# Varying a nanobody against the Rsc1 bromodomain

The surface covered by this nanobody lay on the bromodomain of Rsc1, a subunit of the RSC chromatin-remodeling complex of Schizosaccharomyces pombe. It comprised a helical stretch rich in arginine and lysine, the loop that followed, and a more hydrophobic helical stretch near the domain's C terminus.

Target sequence: KPLSSLEARAKVIMRQVRRYRDGSGRQLFAPFERLPDPRMFPEYYQAIEQPMALEVIQKKLSKHRYETIEQFVDDFNLMFDNAKSFNDPSSQVYRDADFLKNYLADVLRLE

Starting nanobody sequence (VHH, 124 residues): EVQLVESGGGVVQPGRSLRLSCAASGFTFRLDEMHWVRQAPGKGLEWIGYILILGNTNYNPSLKSLVTISRDDSTNTLYLQMNSLRAEDTAIYYCAKDDDDSFREDPSGDFDYWGKGTLVTVSS

The predicted pose of the binder on its target:
Amino acid sequence: KPLSSLEARAKVIMRQVRRYRDGSGRQLFAPFERLPDPRMFPEYYQAIEQPMALEVIQKKLSKHRYETIEQFVDDFNLMFDNAKSFNDPSSQVYRDADFLKNYLADVLRLE
Amino acid sequence: EVQLVESGGGVVQPGRSLRLSCAASGFTFRLDEMHWVRQAPGKGLEWIGYILILGNTNYNPSLKSLVTISRDDSTNTLYLQMNSLRAEDTAIYYCAKDDDDSFREDPSGDFDYWGKGTLVTVSS
Repeated sequence: KPLSSLEARAKVIMRQVRRYRDGSGRQLFAPFERLPDPRMFPEYYQAIEQPMALEVIQKKLSKHRYETIEQFVDDFNLMFDNAKSFNDPSSQVYRDADFLKNYLADVLRLE
Repeated sequence: EVQLVESGGGVVQPGRSLRLSCAASGFTFRLDEMHWVRQAPGKGLEWIGYILILGNTNYNPSLKSLVTISRDDSTNTLYLQMNSLRAEDTAIYYCAKDDDDSFREDPSGDFDYWGKGTLVTVSS
């Protein structure tokens, strides 16, 4: 099934960031797959204006909601910035979000 | 069309090293992750590891000390270095790649594109 060049590129980028594992084999991306459960984390939705997770990005991609690769990248960065805004800087989730944001930038430079 | 062609297999003595190659064509190799998988006689598929486009690797924990995956994007070639080979490492070794629709945390060995495989026999 044919993909637009934007969609094909977005899927490559998404796969690289999603599959990254550190030296111990831990998948840093795991907390970013789905939005937090509102019943478990209601304060997240009070603090975060634009919740974002991979499930939302994937839905937008499948619905052709991205007109440019920059819009796609903006959603990825929003997802990581939300995590950095909500979590303490010493937390693992914060540090993983920071690392993955830089990793995403590195993936984009290969293009 | 995607083509993956493994080479470098053969008969080798226990304790020796072997490097396998996978020649890739029909896609932009430097922009895709690559996997190695093996199948021992009478056994299921066993995922060995992957390498991402920036060189990040991850390995099956049971094989981590045995193997190293590398890539040469200038020649579209994937490599599997195997050291201290044992009789149980006798298998057909495949290189493989996913379609971009795979979202599994760990690959199962169910890939969209496969090479023909190269046989490694570790025998004294």

All structures and effects on binding described here were computed, not measured.

In the starting model, the target's basic helix presented K11, R15, Q16, R18 and R19 to the binder's three complementarity-determining regions (CDRs). CDR2 also covered target Y20 and R21 in the loop and Y103, D106, V107 and L110 in the C-terminal helix, while CDR1 reached target L110 and E111. Each variant carried one new mutation and was compared with the parent, meaning the best design up to that point.

## 1. F103D

Computed binding went up with F103D in the binder's CDR3. The phenylalanine had rested against target R18, whereas the aspartate formed a salt bridge with target K11. Binder D101 also gained a backbone hydrogen bond to K11, and binder E105 paired with R18. The basic helix seemed better served by complementary charges than by an aromatic contact. This variant became the parent.

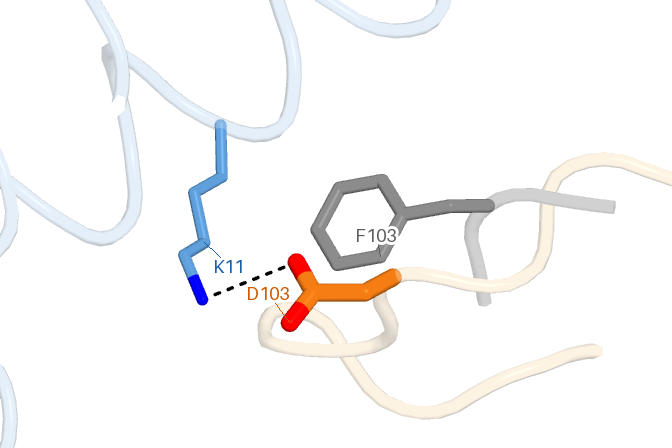
Binder F103D near target K11, with the old binder laid onto the new pose; in close-ups the old side chain is gray, the new one orange and target residues blue. Each close-up shows one of several predicted models, with close polar atoms joined by dashes; only those that persist from model to model count as bonds in the text.

## 2. N56V

The CDR2 mutation N56V was predicted to be strongly deleterious. Binder N56 had lain against target Y20 and hydrogen-bonded to the backbone of target R21. Valine has no side-chain amide to make that bond, a plausible cause, although the variant could not be placed reliably on the target. N56 was kept.

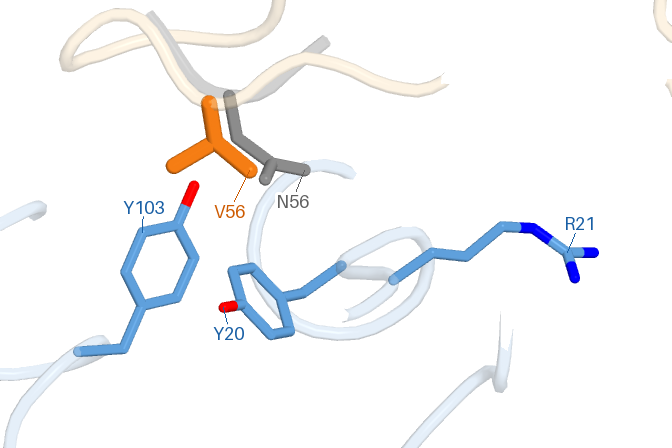
Binder N56V with target Y20, R21 and Y103.

## 3. L52T

With L52T, also in CDR2, computed binding went down sharply. The parent's leucine packed against target Q16 and R19, polar residues whose methylene groups offer a nonpolar surface. Threonine is shorter and more polar and may have covered that surface poorly, but no dependable complex emerged to show it. The parent was unchanged.

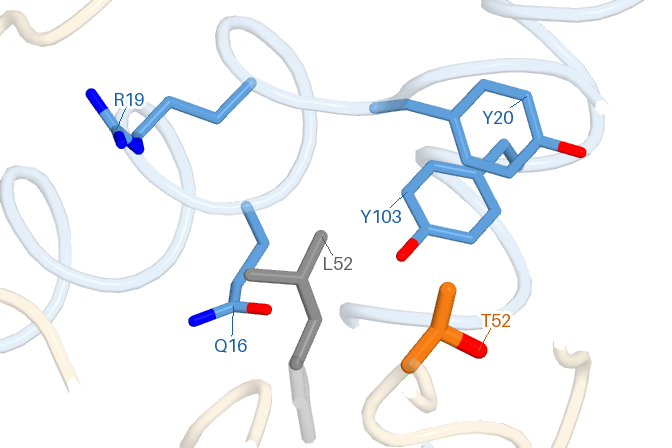
Binder L52T amid target Q16, R19, Y20 and Y103.

## 4. L52I

Replacing the same leucine with its isomer, L52I, was computed to be highly unfavorable. The binding geometry was again uncertain. Since isoleucine matches leucine in size and hydrophobicity, the fit against target Q16 and R19 probably depended on shape: both isoleucine and threonine branch at the beta carbon, closer to the backbone than leucine does. L52 stayed.

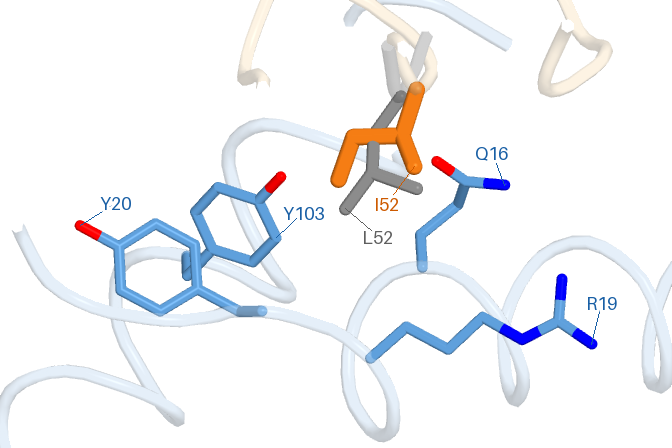
The L52I variant laid onto the parent's pose, with target Q16, R19, Y20 and Y103.

## 5. N56M

Computed binding fell steeply with binder mutation N56M, which was discarded. The model gave no trustworthy arrangement of the chains. Methionine is flexible and unbranched, yet it fared badly as valine had. Neither can donate a side-chain hydrogen bond to the backbone of target R21, which suggested that the asparagine's amide mattered.

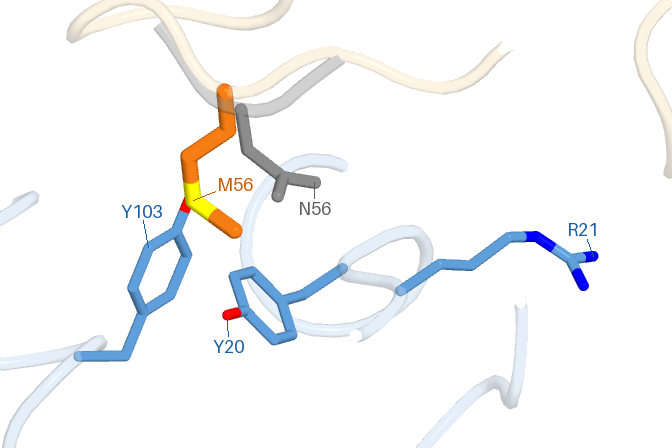
Binder N56M beside target Y20, R21 and Y103.

## 6. R30E

The charge reversal R30E in CDR1 was predicted to be strongly deleterious. Binder R30 had hydrogen-bonded to the backbone of target L110, whereas the glutamate found no lasting partner. The C-terminal end of a helix exposes carbonyl oxygens, which suit a positive donor such as arginine. Glutamate cannot donate to them and may also have been repelled by target E111. R30 was retained.

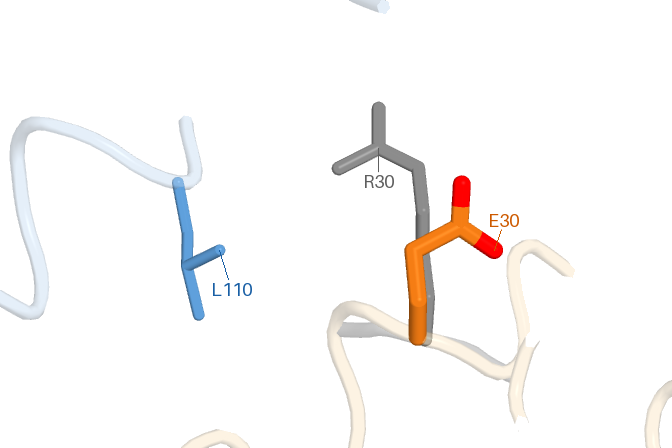
Binder R30E and target L110.

## 7. L31D

At the next binder position, L31D sent computed binding far down. The leucine had made contact with target E111, and the variant had no well-defined docking. Aspartate would remove nonpolar surface and bring a negative charge toward that glutamate, so this end of the target appeared unreceptive to acids. The mutation was dropped.

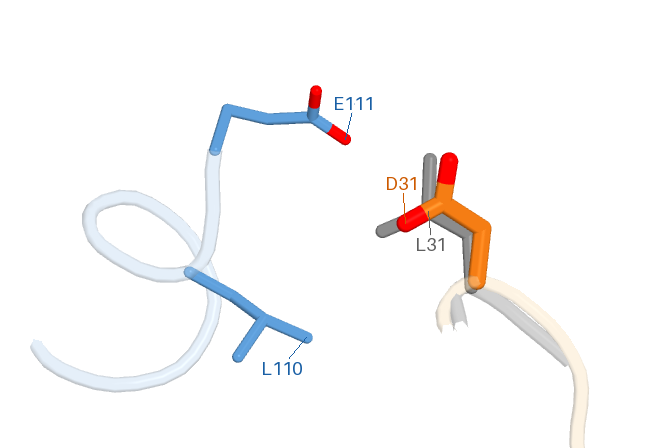
Binder L31D with target L110 and E111.

## 8. D98Q

D98Q in CDR3 was computed to be favorable. The aspartate's salt bridge with target R19 gave way to a hydrogen bond from glutamine, and binder D100 gained packing against target V12. Binder E33 had also paired with R19 in the starting model, so the charge at position 98 may have been dispensable, with the longer, neutral side chain letting the loop settle better. The new parent carried F103D and D98Q.

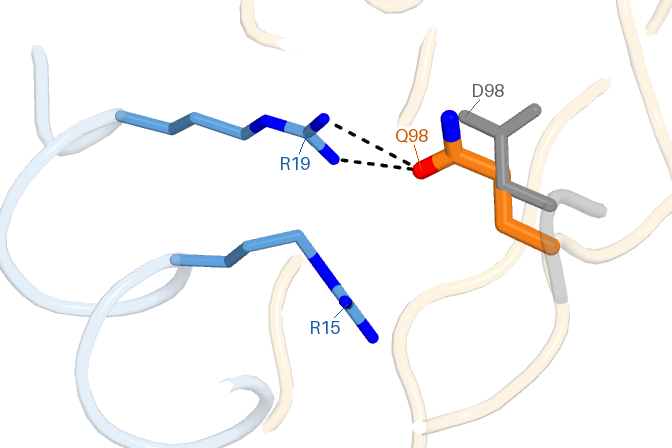
Binder D98Q near target R15 and R19.

## 9. I53V

Computed binding rose when CDR2 lost a single carbon through I53V. Valine preserved the backbone hydrogen bond to target Q16 and the packing against Q16 and L110, and it added contact with target V107. Binder L31 also regained contact with target E111. The smaller side chain may have let the loop seat more closely on the hydrophobic helix. I53V was carried forward.

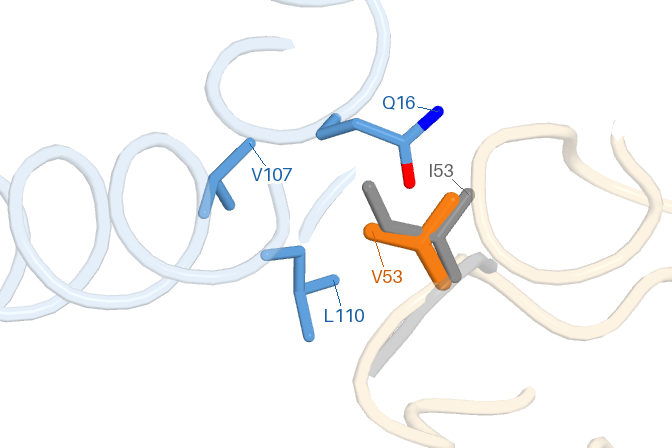
Binder I53V with target Q16, V107 and L110.

## 10. D103K

The binder mutation D103K was predicted to be deleterious. The aspartate's salt bridge with target K11 disappeared, and the lysine only grazed that residue. Because aspartate had now outranked both an aromatic and a basic side chain, its negative charge was the likely advantage. The parent kept D103.

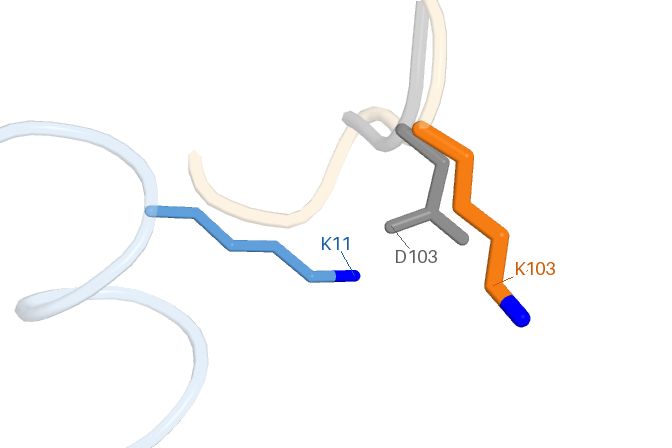
Binder D103K and target K11.

## 11. L54Y

A large drop in computed binding followed L54Y in CDR2. Binder L54 had nestled among target Y103, D106, V107 and L110 on the C-terminal helix. A rigid, bulkier ring may not have fitted there, although the variant's placement was too uncertain to demonstrate a clash. It was set aside.

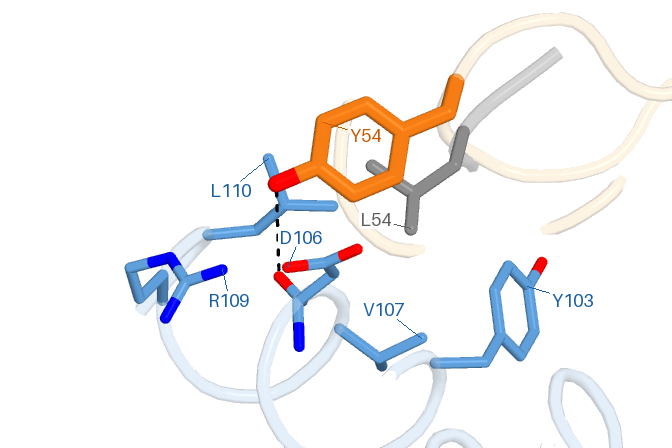
Binder L54Y with target Y103, D106, V107, R109 and L110.

## 12. L54D

L54D was computed to be highly unfavorable, and the binder kept its leucine. No credible complex was obtained. Aspartate would put a charge on a largely nonpolar patch, close to the like charge of target D106. Together with the tyrosine result, this suggested a need for a hydrophobic side chain of moderate size.

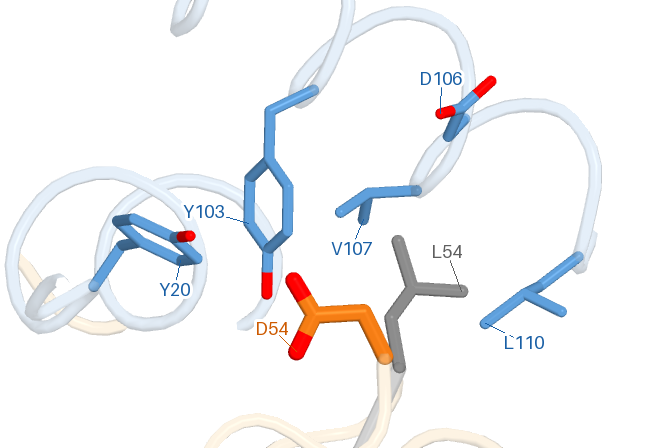
The L54D variant superposed on the parent's pose, with target Y20, Y103, D106, V107 and L110.

## 13. Y50R

Computed binding went down greatly with Y50R in CDR2. Arginine maintained the tyrosine's hydrogen bond to the backbone of target R19 but brought a positive charge close to target R21. Binder N58 gained a hydrogen bond to the backbone of target D22, and binder Q98 to target R15. However, binder L31, E33 and V53 lost their respective contacts with target E111, Q16 and V107. Repulsion may have shifted the whole binder, at a cost the new bonds did not repay. Y50 remained.

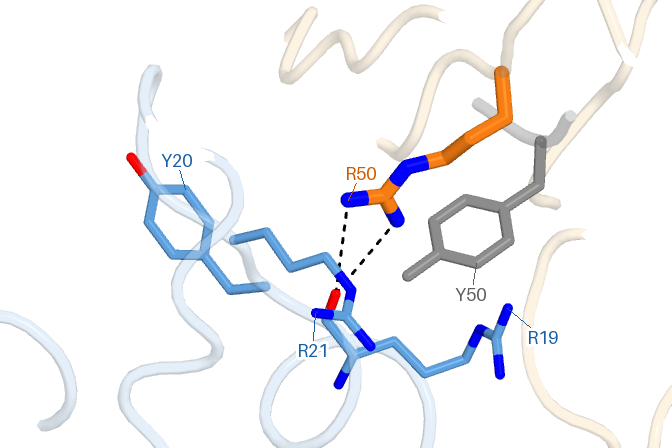
Binder Y50R beside target R19, Y20 and R21.

## 14. L52K

The binder mutation L52K was predicted to be severely deleterious and was not adopted. Its contacts could not be assigned with confidence. Lysine would place a positive charge where leucine had packed against target Q16 and R19. Repulsion could have contributed, but loss of leucine's shape was the explanation that also covered threonine and isoleucine.

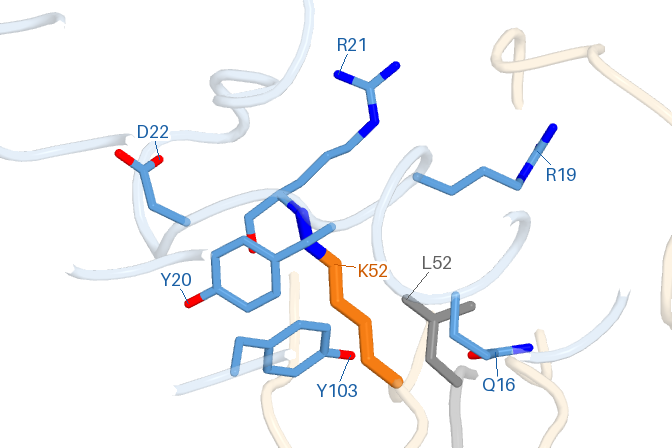
Binder L52K among target Q16, R19, Y20, R21, D22 and Y103.

## 15. D106P

D106P in the binder's CDR3 was predicted to be beneficial. The aspartate had made no persistent contact and proline merely brushed target R19, so the main changes lay elsewhere. Binder E105 gained a salt bridge with R19, gave up packing against target R18, and no longer sat close to the like charge of binder E33. Binder Y50 and Q98 gained packing against target R19 and R15, respectively. Proline restricts the backbone and may have held the loop in a shape that positioned its neighbors better. D106P joined the parent.

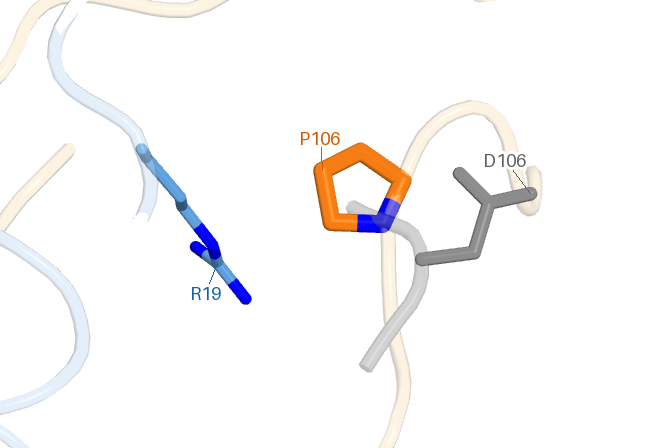
Binder D106P near target R19.

## 16. P106W

Exchanging that proline for tryptophan, P106W, lowered computed binding. Despite its size, tryptophan also made only glancing contact with target R19. Binder E33 and Q98 lost packing against target R15, while E33 gained it against R19 and binder E105 against target R18. This fitted the idea that position 106 acted through loop conformation. Proline was retained.

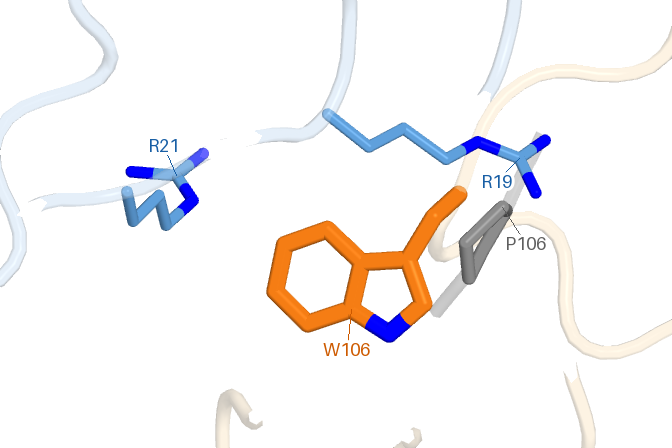
Binder P106W with target R19 and R21.

## 17. E105D

E105D in CDR3 was computed to be unfavorable. Glutamate had formed salt bridges with target R18 and R19, but aspartate scarcely reached R19, and binder Q98 lost its packing against target R15. The charge was the same, so the missing methylene probably left the carboxylate short of its partners. E105 stayed.

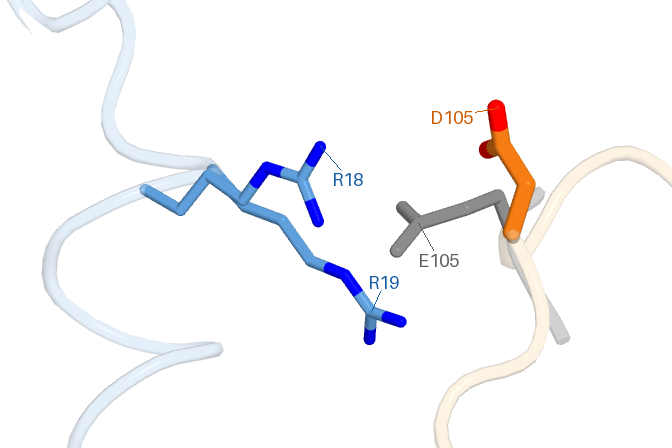
Binder E105D beside target R18 and R19.

## 18. E33W

Computed binding dropped sharply with E33W in CDR1. Glutamate had packed against target R15, formed salt bridges with R15 and R19, and hydrogen-bonded to target Q16. Tryptophan lay against those arginines but supplied none of the polar bonds. Binder Q98, D100 and D101 also lost packing against target R15, V12 and A8, respectively, suggesting that the ring displaced CDR3. The parent was kept.

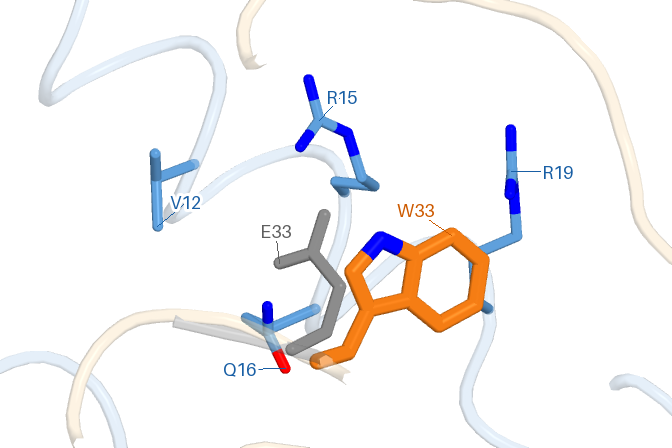
Binder E33W with target V12, R15, Q16 and R19.

## The final design and the target's preferences

The best design combined F103D, D98Q, I53V and D106P. Its computed binding was far above that of the starting nanobody, and its interface was predicted with confidence.

Final sequence: EVQLVESGGGVVQPGRSLRLSCAASGFTFRLDEMHWVRQAPGKGLEWIGYILVLGNTNYNPSLKSLVTISRDDSTNTLYLQMNSLRAEDTAIYYCAKQDDDSDREPPSGDFDYWGKGTLVTVSS

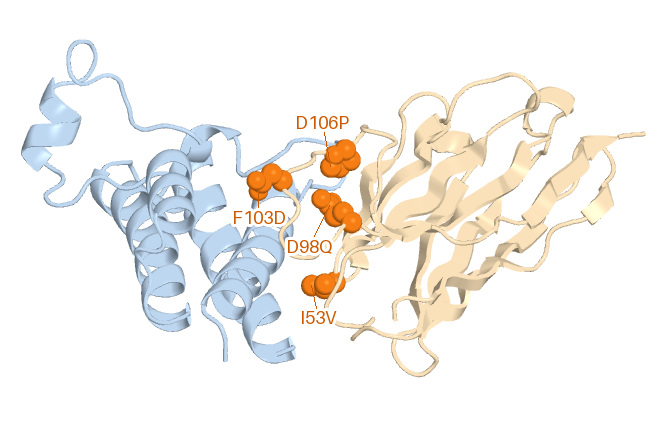
The whole final complex, with the target pale blue, the binder pale orange and side chains that differ from the start as orange spheres.

Along the target's basic helix, the predictions favored acids with the position and reach to pair: binder E33 with target R15 and R19, D103 with target K11, and E105 with target R18 and R19. More negative charge was not always better, since neutral glutamine outranked aspartate at binder position 98, as did proline at 106, probably by shaping the loop.

In CDR2, they favored closely fitting aliphatic side chains: L52 against target Q16 and R19, and V53 and L54 against the patch around target V107 and L110. Around these, the preferred binder residues were hydrogen-bond donors to the target's backbone, namely R30, Y50 and N56, along with the nonpolar L31.

The largest predicted penalties marked what to avoid in the binder: acids at positions 30, 31 and 54, positive charges at 50 and 52, bulky rings at 33 and 54, nonpolar replacements for N56, and even a small change of shape at L52.